The binder covers a patch of bacterial adenosylcobinamide kinase made of the edge of a β-sheet, the loops beside it and one face of a helix. The surface mixes exposed hydrophobic side chains with acidic and polar ones, and the binder, a 70-residue miniprotein, lays two helices across it. Every complex described here is a model, and every binding outcome is a prediction drawn from those models, not a measurement.

Target sequence: MHLIIGGSASGKSAFGEQAALDTGAETRYYLAAMHPWGKEGKERVIRHRKQRSGKGFYTIEAYHHLEKVLLGAGEKEGRVVLLECMSNLVANEQFEAGGSDKEILQRVKRGIRHLQTCAEYVIVITNEVFSDGNVYEEQTRRYLALLGQVNQDLACMADQVTEVVYGIGVPVKNIDSSLWNFV

Starting binder: MSEKEEELKMIKARLKLLKQKMKAIKKVMKEKSKKGKFSEEQEKALEAKLERKKKQVEILEEKFEEVKKR

Folding the sequences together gives this model.
Amino acid sequence: MHLIIGGSASGKSAFGEQAALDTGAETRYYLAAMHPWGKEGKERVIRHRKQRSGKGFYTIEAYHHLEKVLLGAGEKEGRVVLLECMSNLVANEQFEAGGSDKEILQRVKRGIRHLQTCAEYVIVITNEVFSDGNVYEEQTRRYLALLGQVNQDLACMADQVTEVVYGIGVPVKNIDSSLWNFV
Amino acid sequence: MSEKEEELKMIKARLKLLKQKMKAIKKVMKEKSKKGKFSEEQEKALEAKLERKKKQVEILEEKFEEVKKR
């Protein structure tokens, strides 16, 4: 799994799309975690789906419970999955699906492991989380802590971690996957 | 594992990841600086990122010691 971390307007979306293309996978899935919000949101989703289709991505809307995502029949070889974005997914898991922080964390991790059984390449885009003090409401603080813990756990699971800064991919972690029998 | 031990373990893991990120940024800046490949804006963005992470490490190190004393 490749984890791509960046802030708003860092270029992480473009970086992730290019990373998926660079795998050479024949089949490219884009897992969209962001809900269309209202009529404008629905129109934006349709526009983005068309743009991604022009790049050869098949879009699947995956708002929570990634373990239930189906990529259709066939082998995992030659498949890449690009999940955008973990910040949206964690929000959906917390505020829509619910559960304790521990349950949500395990559910997200099971979902990532499920995707790894379905695709040869799994690429996950996430937002960085900053600790900036006590200016937030309790539910927002819980969300930021949970996303921070998810990012930390996914970084441990990942073979590769890249931080995108102003269009620059900074390689944070790169484990030689030839040394890992199960990855 | 006690709540204290879990909190210390979590802080250690966050520190480890932050230090890995800082090391990676320093390496990229050093290698690219030799070739003059970064725009001024990119250099400023990398420097700002590094400084922000340094501050986060200091905050977490202080929190680690505070929790350890409990």
């Amino acid at each position: 799994m490749h984890l791509i971390i960046g802030g708003s307007a860092s270029g992480k979306s473009a970086f992730g799309e290019q990373a998926a293309l660079d795998t050479g996978a024949e089949t490219r899935y884009y897992l969209a975690a962001m809900h269309p919000w209202g009529k404008e949101g629905k129109e934006r989703v349709i526009r983005h789906r068309k743009q991604r289709s022009g790049k050869g991505f098949y879009t699947i809307e995956a708002y929570h419970h990634l373990e239930k995502v189906l990529l259709g029949a066939g082998e995992k070889e030659g498949r890449v999955v690009l999940l955008e974005c973990m910040s949206n997914l964690v929000a959906n898991e917390q505020f829509e699906a619910g559960g304790s922080d521990k349950e949500i964390l395990q559910r997200v991790k099971r979902g990532i492991r499920h995707l790894q059984t379905c695709a040869e390449y799994v690429i996950v885009i996430t937002n960085e989380v900053f600790s900036d003090g006590n200016v937030y409401e309790e539910q927002t603080r819980r969300y930021l802590a949970l996303l921070g813990q998810v990012n930390q756990d996914l970084a441990c699971m990942a073979d590769q971690v890249t931080e995108v800064v102003y269009g620059i991919g900074v390689p944070v972690k790169n484990i030689d996957s030839s040394l890992w029998n199960f990855v | 594992m006690s709540e204290k031990e879990e909190e210390l373990k979590m802080i250690k893991a966050r520190l480890k990841l932050l230090k890995q990120k800082m090391k990676a940024i320093k390496k990229v800046m050093k290698e690219k600086s030799k070739k003059g490949k970064f725009s001024e804006e990119q250099e400023k963005a990398l420097e700002a990122k590094l400084e922000r992470k340094k501050k986060q490490v200091e905050i977490l190190e202080e929190k680690f010691e505070e929790v350890k004393k409990r």

In the first mutant, A24V, predicted binding is much weaker. Ala24, in the binder's first helix, rests against the target's Val172. With valine there, the model finds no reliable placement for the binder. The fit may be too close for a branched side chain, and valine is also a poorer helix former.

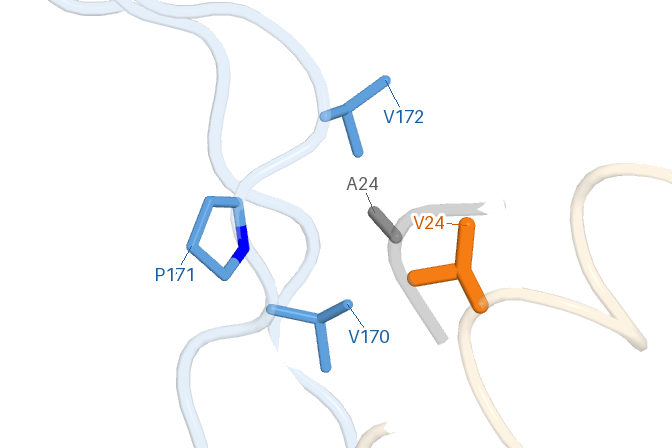
A24V beside target Val170, Pro171 and Val172, with the old side chain gray, the new one orange and target residues blue. Only one of the repeated predictions is pictured each time, with dashes for its possible hydrogen bonds; the text follows the consensus of the predictions, so the two can differ.

A13P+E41Y+L46M+K53N underperforms the starting design in silico. The original residues meet the target's Gln152, Tyr166, Val165 and Ile168, and Lys53 forms a salt bridge with its Glu163. The mutant's binding mode is uncertain. Proline within a helix is a natural suspect, but the replacements cannot be separated.

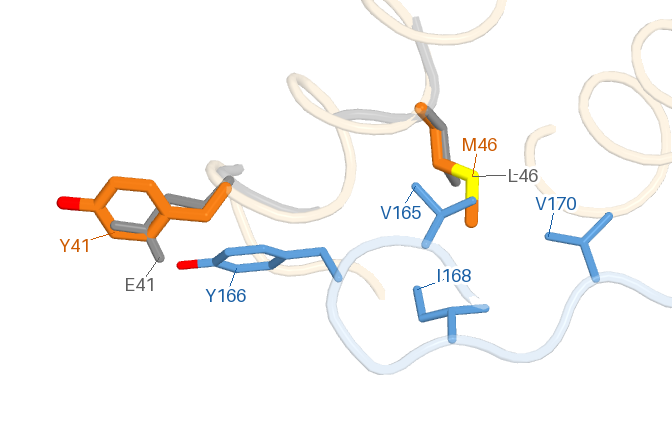
L46M and E41Y near target Val165, Tyr166, Ile168 and Val170.

Predicted affinity falls sharply with R14H+F38K+E41V+K49Y, and again no dependable complex emerges. Among other changes, the binder gives up the Lys49 salt bridge to target Glu128 and puts a charge where its loop residue Phe38 lay against target Ile168. Either could be costly.

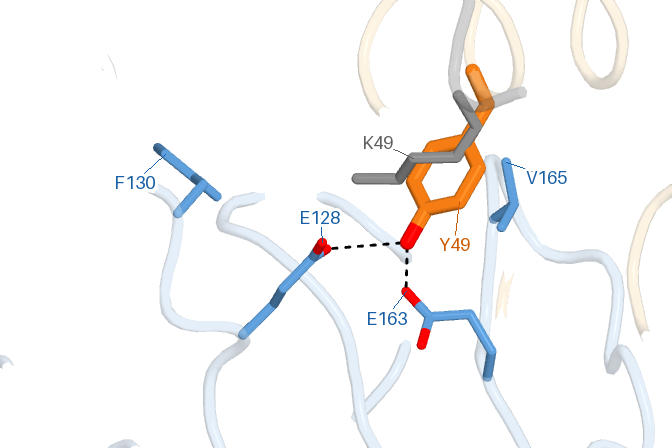
K49Y among target Glu128, Phe130, Glu163 and Val165.

K53H is a far better predicted binder and becomes the best design so far. In the second helix, the lysine's salt bridge to target Glu163 gives way to a histidine hydrogen bond. The binder's Lys21 now pairs with Glu163 and its Lys49 packs against it, although Val28 loses touch with target Val170. A compact ring plausibly lets both helices settle around the glutamate.

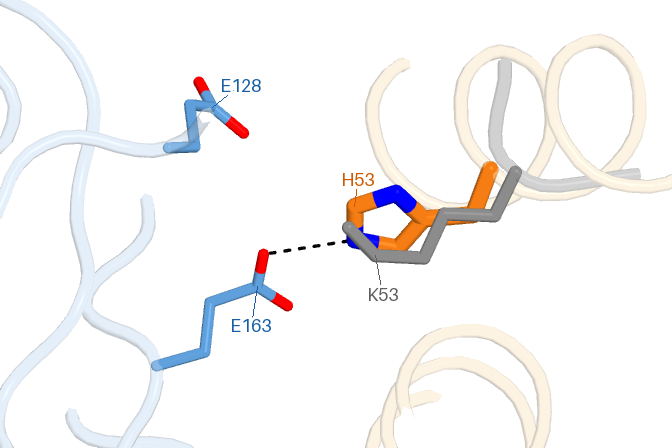
K53H with target Glu128 and Glu163.

Built on that design, A13G+A24Q+I25R+L46V is computed to be strongly unfavorable, with no trustworthy docking. Binder Ala24, Ile25 and Leu46 had covered the target's Val172, Val170, Val165 and Ile168. Long polar side chains seem ill suited to that greasy surface, and glycine may loosen the first helix.

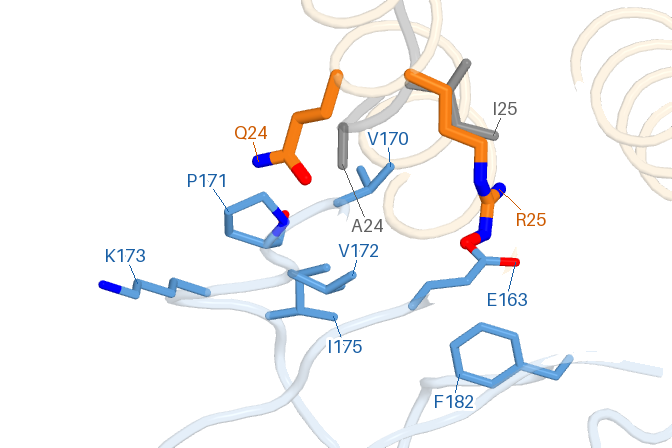
I25R and A24Q near target Glu163 and the stretch around Val170, Pro171 and Val172.

R14P+A24E+E41L+L46I also underperforms badly in silico, leaving the binder's position unresolved. It puts proline in the first helix and a carboxylate where alanine met target Val172. Each mutant that enlarges binder Ala24 has lost heavily, though only A24V tests that position alone.

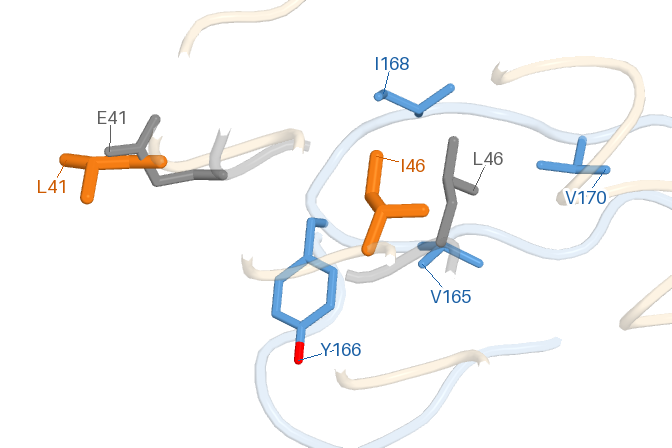
L46I and E41L near target Val165, Tyr166, Ile168 and Val170.

With M10N, predicted binding is essentially unchanged, and the replacement is not kept. Binder Met10 leaned on Gln149 of the target helix, whereas the shorter asparagine only grazes Gln149 and Gln152. A new hydrogen bond from binder Arg14 to target Ser131 may offset the lost packing.

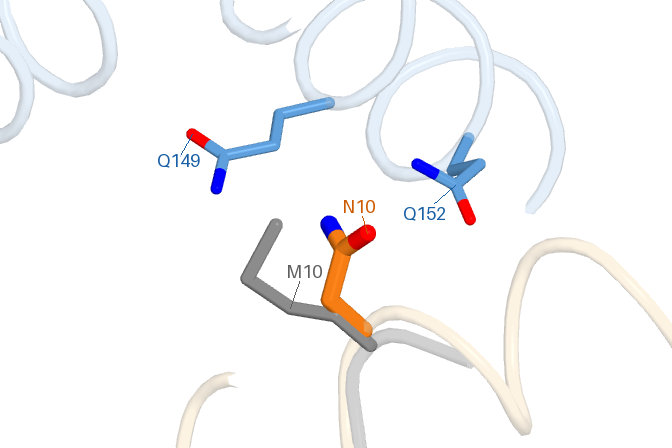
M10N facing target Gln149 and Gln152.

E41M is likewise computed to be neutral and is set aside. Methionine lies against target Tyr166 as glutamate did, suggesting that this contact does not depend on charge. New contacts from binder Arg14 and Ile59 to target Ser131 bring no net gain.

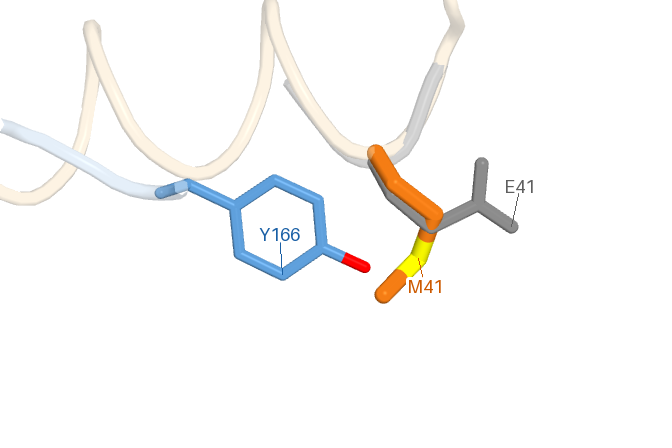
E41M against target Tyr166.

M10N+K21H+K49T+Q56E outperforms the best design so far in silico and takes its place. This time binder Asn10 hydrogen bonds to the target's Gln149 and Gln152. His21 trades a salt bridge for a hydrogen bond to Glu163 while staying on Val172. Thr49 gives up Glu128 and Glu163 but keeps Val165, and Glu56 hydrogen bonds to both the backbone and side chain of Ser131. Two salt bridges thus prove dispensable in this combination, though no single replacement can take the credit.

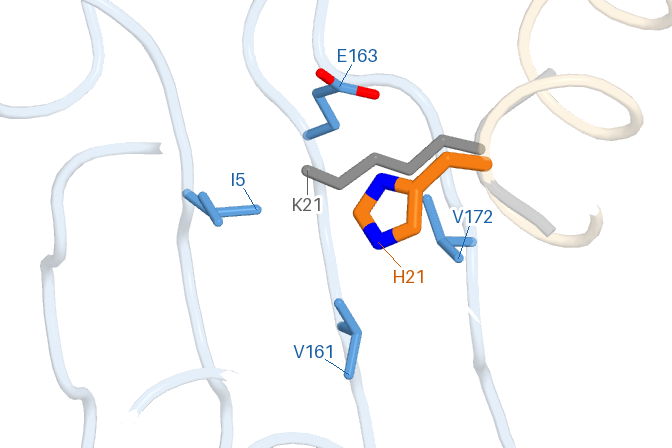
K21H among target Ile5, Val161, Glu163 and Val172.

Predicted affinity rises again with H21F+F38L+R52Y+H53F, which is carried forward whole. Where histidine reached the target's Glu163 and Val172, binder Phe21 also contacts Ile5, Phe130 and Val161. Phe53 lies against Phe130 and Glu163, so both histidine hydrogen bonds yield to an aromatic cluster. Tyr52 exchanges a salt bridge with Glu128 for packing and a hydrogen bond to its backbone, while Leu38 only brushes Ile168. Binder Arg14 adds hydrogen bonds to Gln149 and the Phe130 backbone. Better burial of nonpolar surface is a likely reason for the gain.

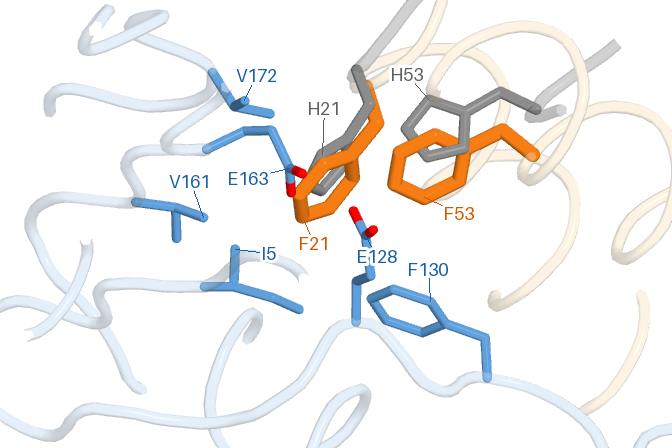
H21F and H53F among target Ile5, Glu128, Phe130, Val161, Glu163 and Val172.

The single reversion F21H makes a poorer predicted binder. Histidine regains its hydrogen bond to target Glu163 and still touches Ile5, Phe130 and Val172, but no longer packs against Val161 or Glu163. This isolates a benefit of Phe21: filling the largely hydrophobic site appears to be worth more than the polar bond.

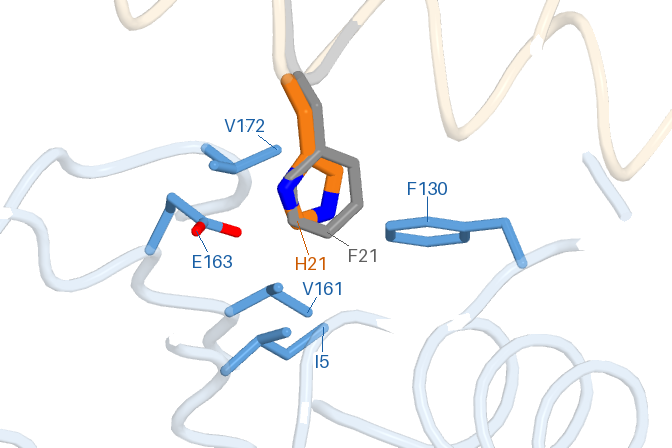
F21H with target Ile5, Phe130, Val161, Glu163 and Val172.

For L46I+F53H+E62A+K63E, predicted binding is far weaker. Binder Ile46 adds a contact with target Ile168, and His53 hydrogen bonds to Glu163 while remaining on Phe130. Ala62 drops a marginal contact with Asn134. K63E removes the salt bridge to target Asp132 and brings a like charge near it, and binder Arg14 lets go of Phe130. The charge reversal is a plausible contributor, but it is not tested alone.

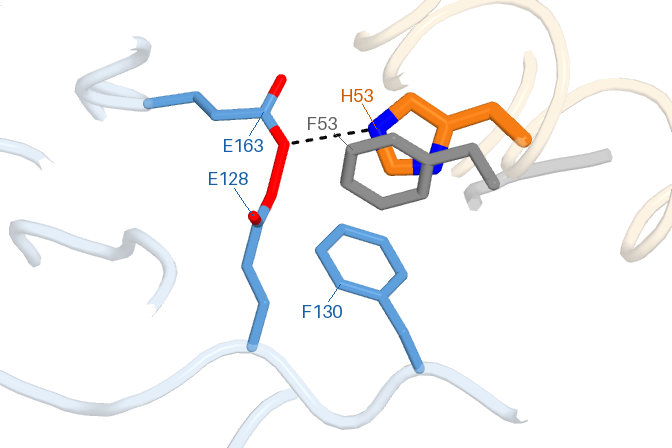
F53H beside target Glu128, Phe130 and Glu163.

L18R+E41T+A45E+L60I is computed to be unfavorable. Binder Thr41 and Glu45 both stay on target Tyr166. Arg18 gains a salt bridge to Glu128 but abandons the leucine's packing on Phe130, Ile60 loses Ser131, and Arg14 again leaves Phe130. The new ion pair apparently cannot make up for a looser hold on this target loop.

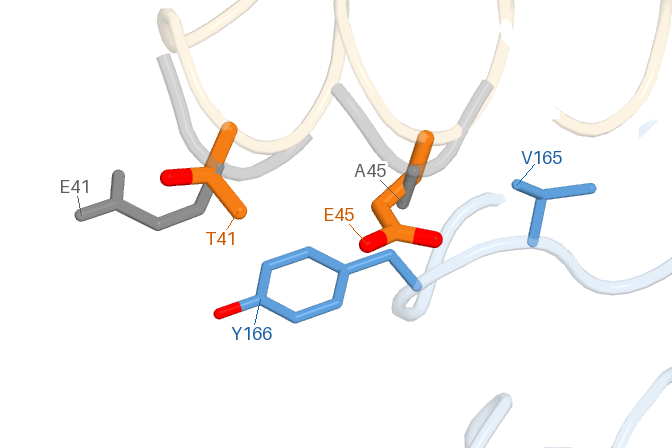
A45E and E41T near target Val165 and Tyr166.

F53I produces a steep fall in predicted affinity. Isoleucine still touches target Phe130 but not Glu163. Although binder Tyr52 picks up Phe130, Arg14 loses it, along with its packing on Gln149. Hydrophobicity alone is therefore not enough here. Given the earlier gain with histidine, I infer that the position prefers a flat ring that reaches Glu163.

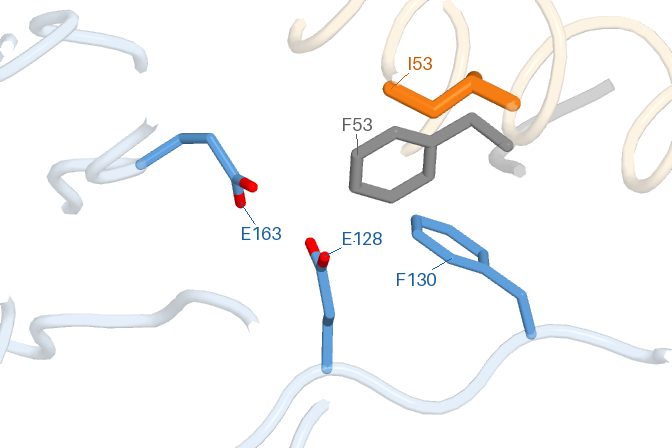
F53I beside target Glu128, Phe130 and Glu163.

R14A+Q20I+Y52R+F53H underperforms in silico. Binder Arg14 had tied the target's Phe130 loop to Gln149 and Gln152 on its helix, a gap that alanine cannot span. Arg52 restores the salt bridge to Glu128, and His53 hydrogen bonds to Glu163 but leaves Phe130. Binder Ile20 and Leu17 find target Trp180, while Leu17 loses Ala155 and Phe21 loses Val161. The binder seems to shift, and the cost cannot be pinned on one replacement.

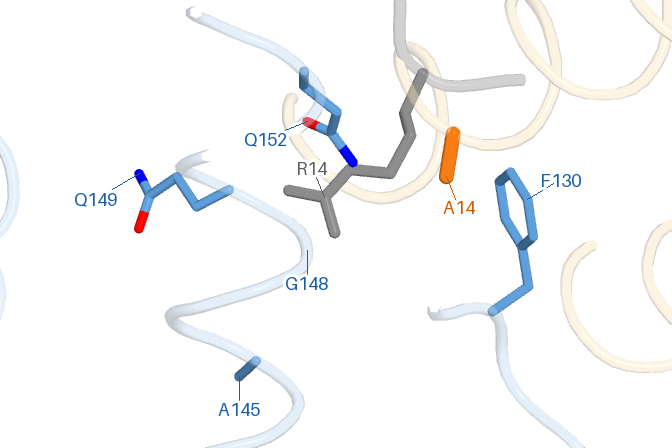
R14A near target Phe130, Ala145, Gly148, Gln149 and Gln152.

L46F leaves predicted affinity about level and is not adopted. The ring extends the leucine's contact with target Val165 to Ile168 and Val170, but binder Leu17 loses Phe130. There seems to be room here, without any clear reward for filling it.

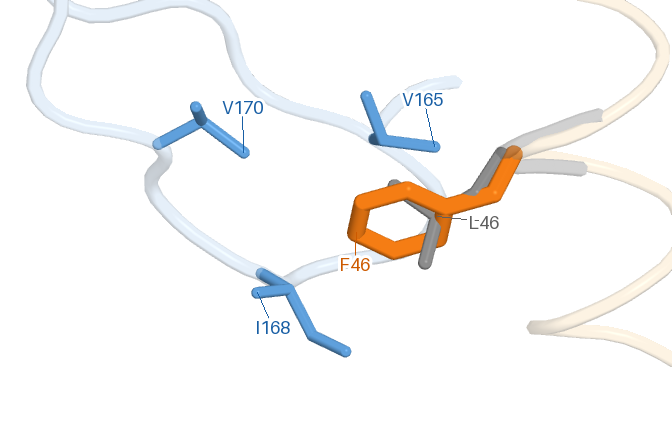
L46F against target Val165, Ile168 and Val170.

The best design overall is the one reached with H21F+F38L+R52Y+H53F. It differs from the start by M10N+K21F+F38L+K49T+R52Y+K53F+Q56E, its predicted binding is much stronger, and its interface is modeled with confidence.

Final binder: MSEKEEELKNIKARLKLLKQFMKAIKKVMKEKSKKGKLSEEQEKALEATLEYFKKEVEILEEKFEEVKKR

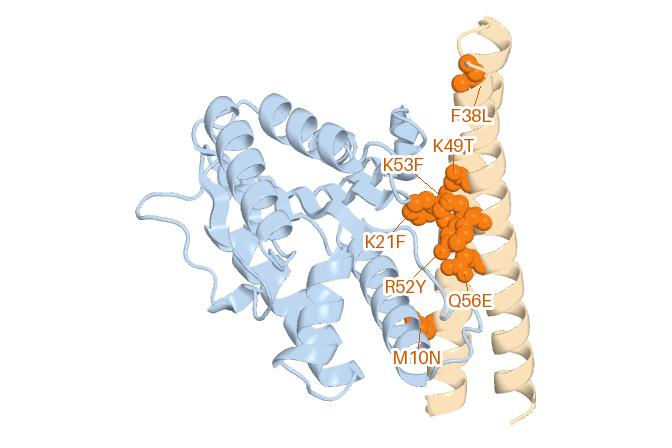
The whole final complex, with the target pale blue, the binder pale orange and side chains that differ from the start as orange spheres.

Above all, the predictions favor nonpolar packing around the target's Phe130 and the neighboring sheet. That means phenylalanine at binder position 21, reaching Ile5, Val161 and Val172, and an aromatic ring at 53 spanning Phe130 and Glu163, with Leu17 and Leu18 alongside. Position 24 is best left as alanine against Val172. These choices have support from single replacements at 21, 24 and 53.

Less directly, the predictions favor a polar rim: binder Asn10 and Arg14 toward target Gln149 and Gln152, Tyr52 at Glu128, Glu56 at Ser131, and a positive charge at 63 facing Asp132. Binder position 41 tolerates methionine against Tyr166, and 46 accepts leucine or phenylalanine over Val165. The models argue against bulk at 24 and isoleucine at 53 and, more tentatively, against proline or glycine in the first helix and trading packing on Phe130 for a salt bridge.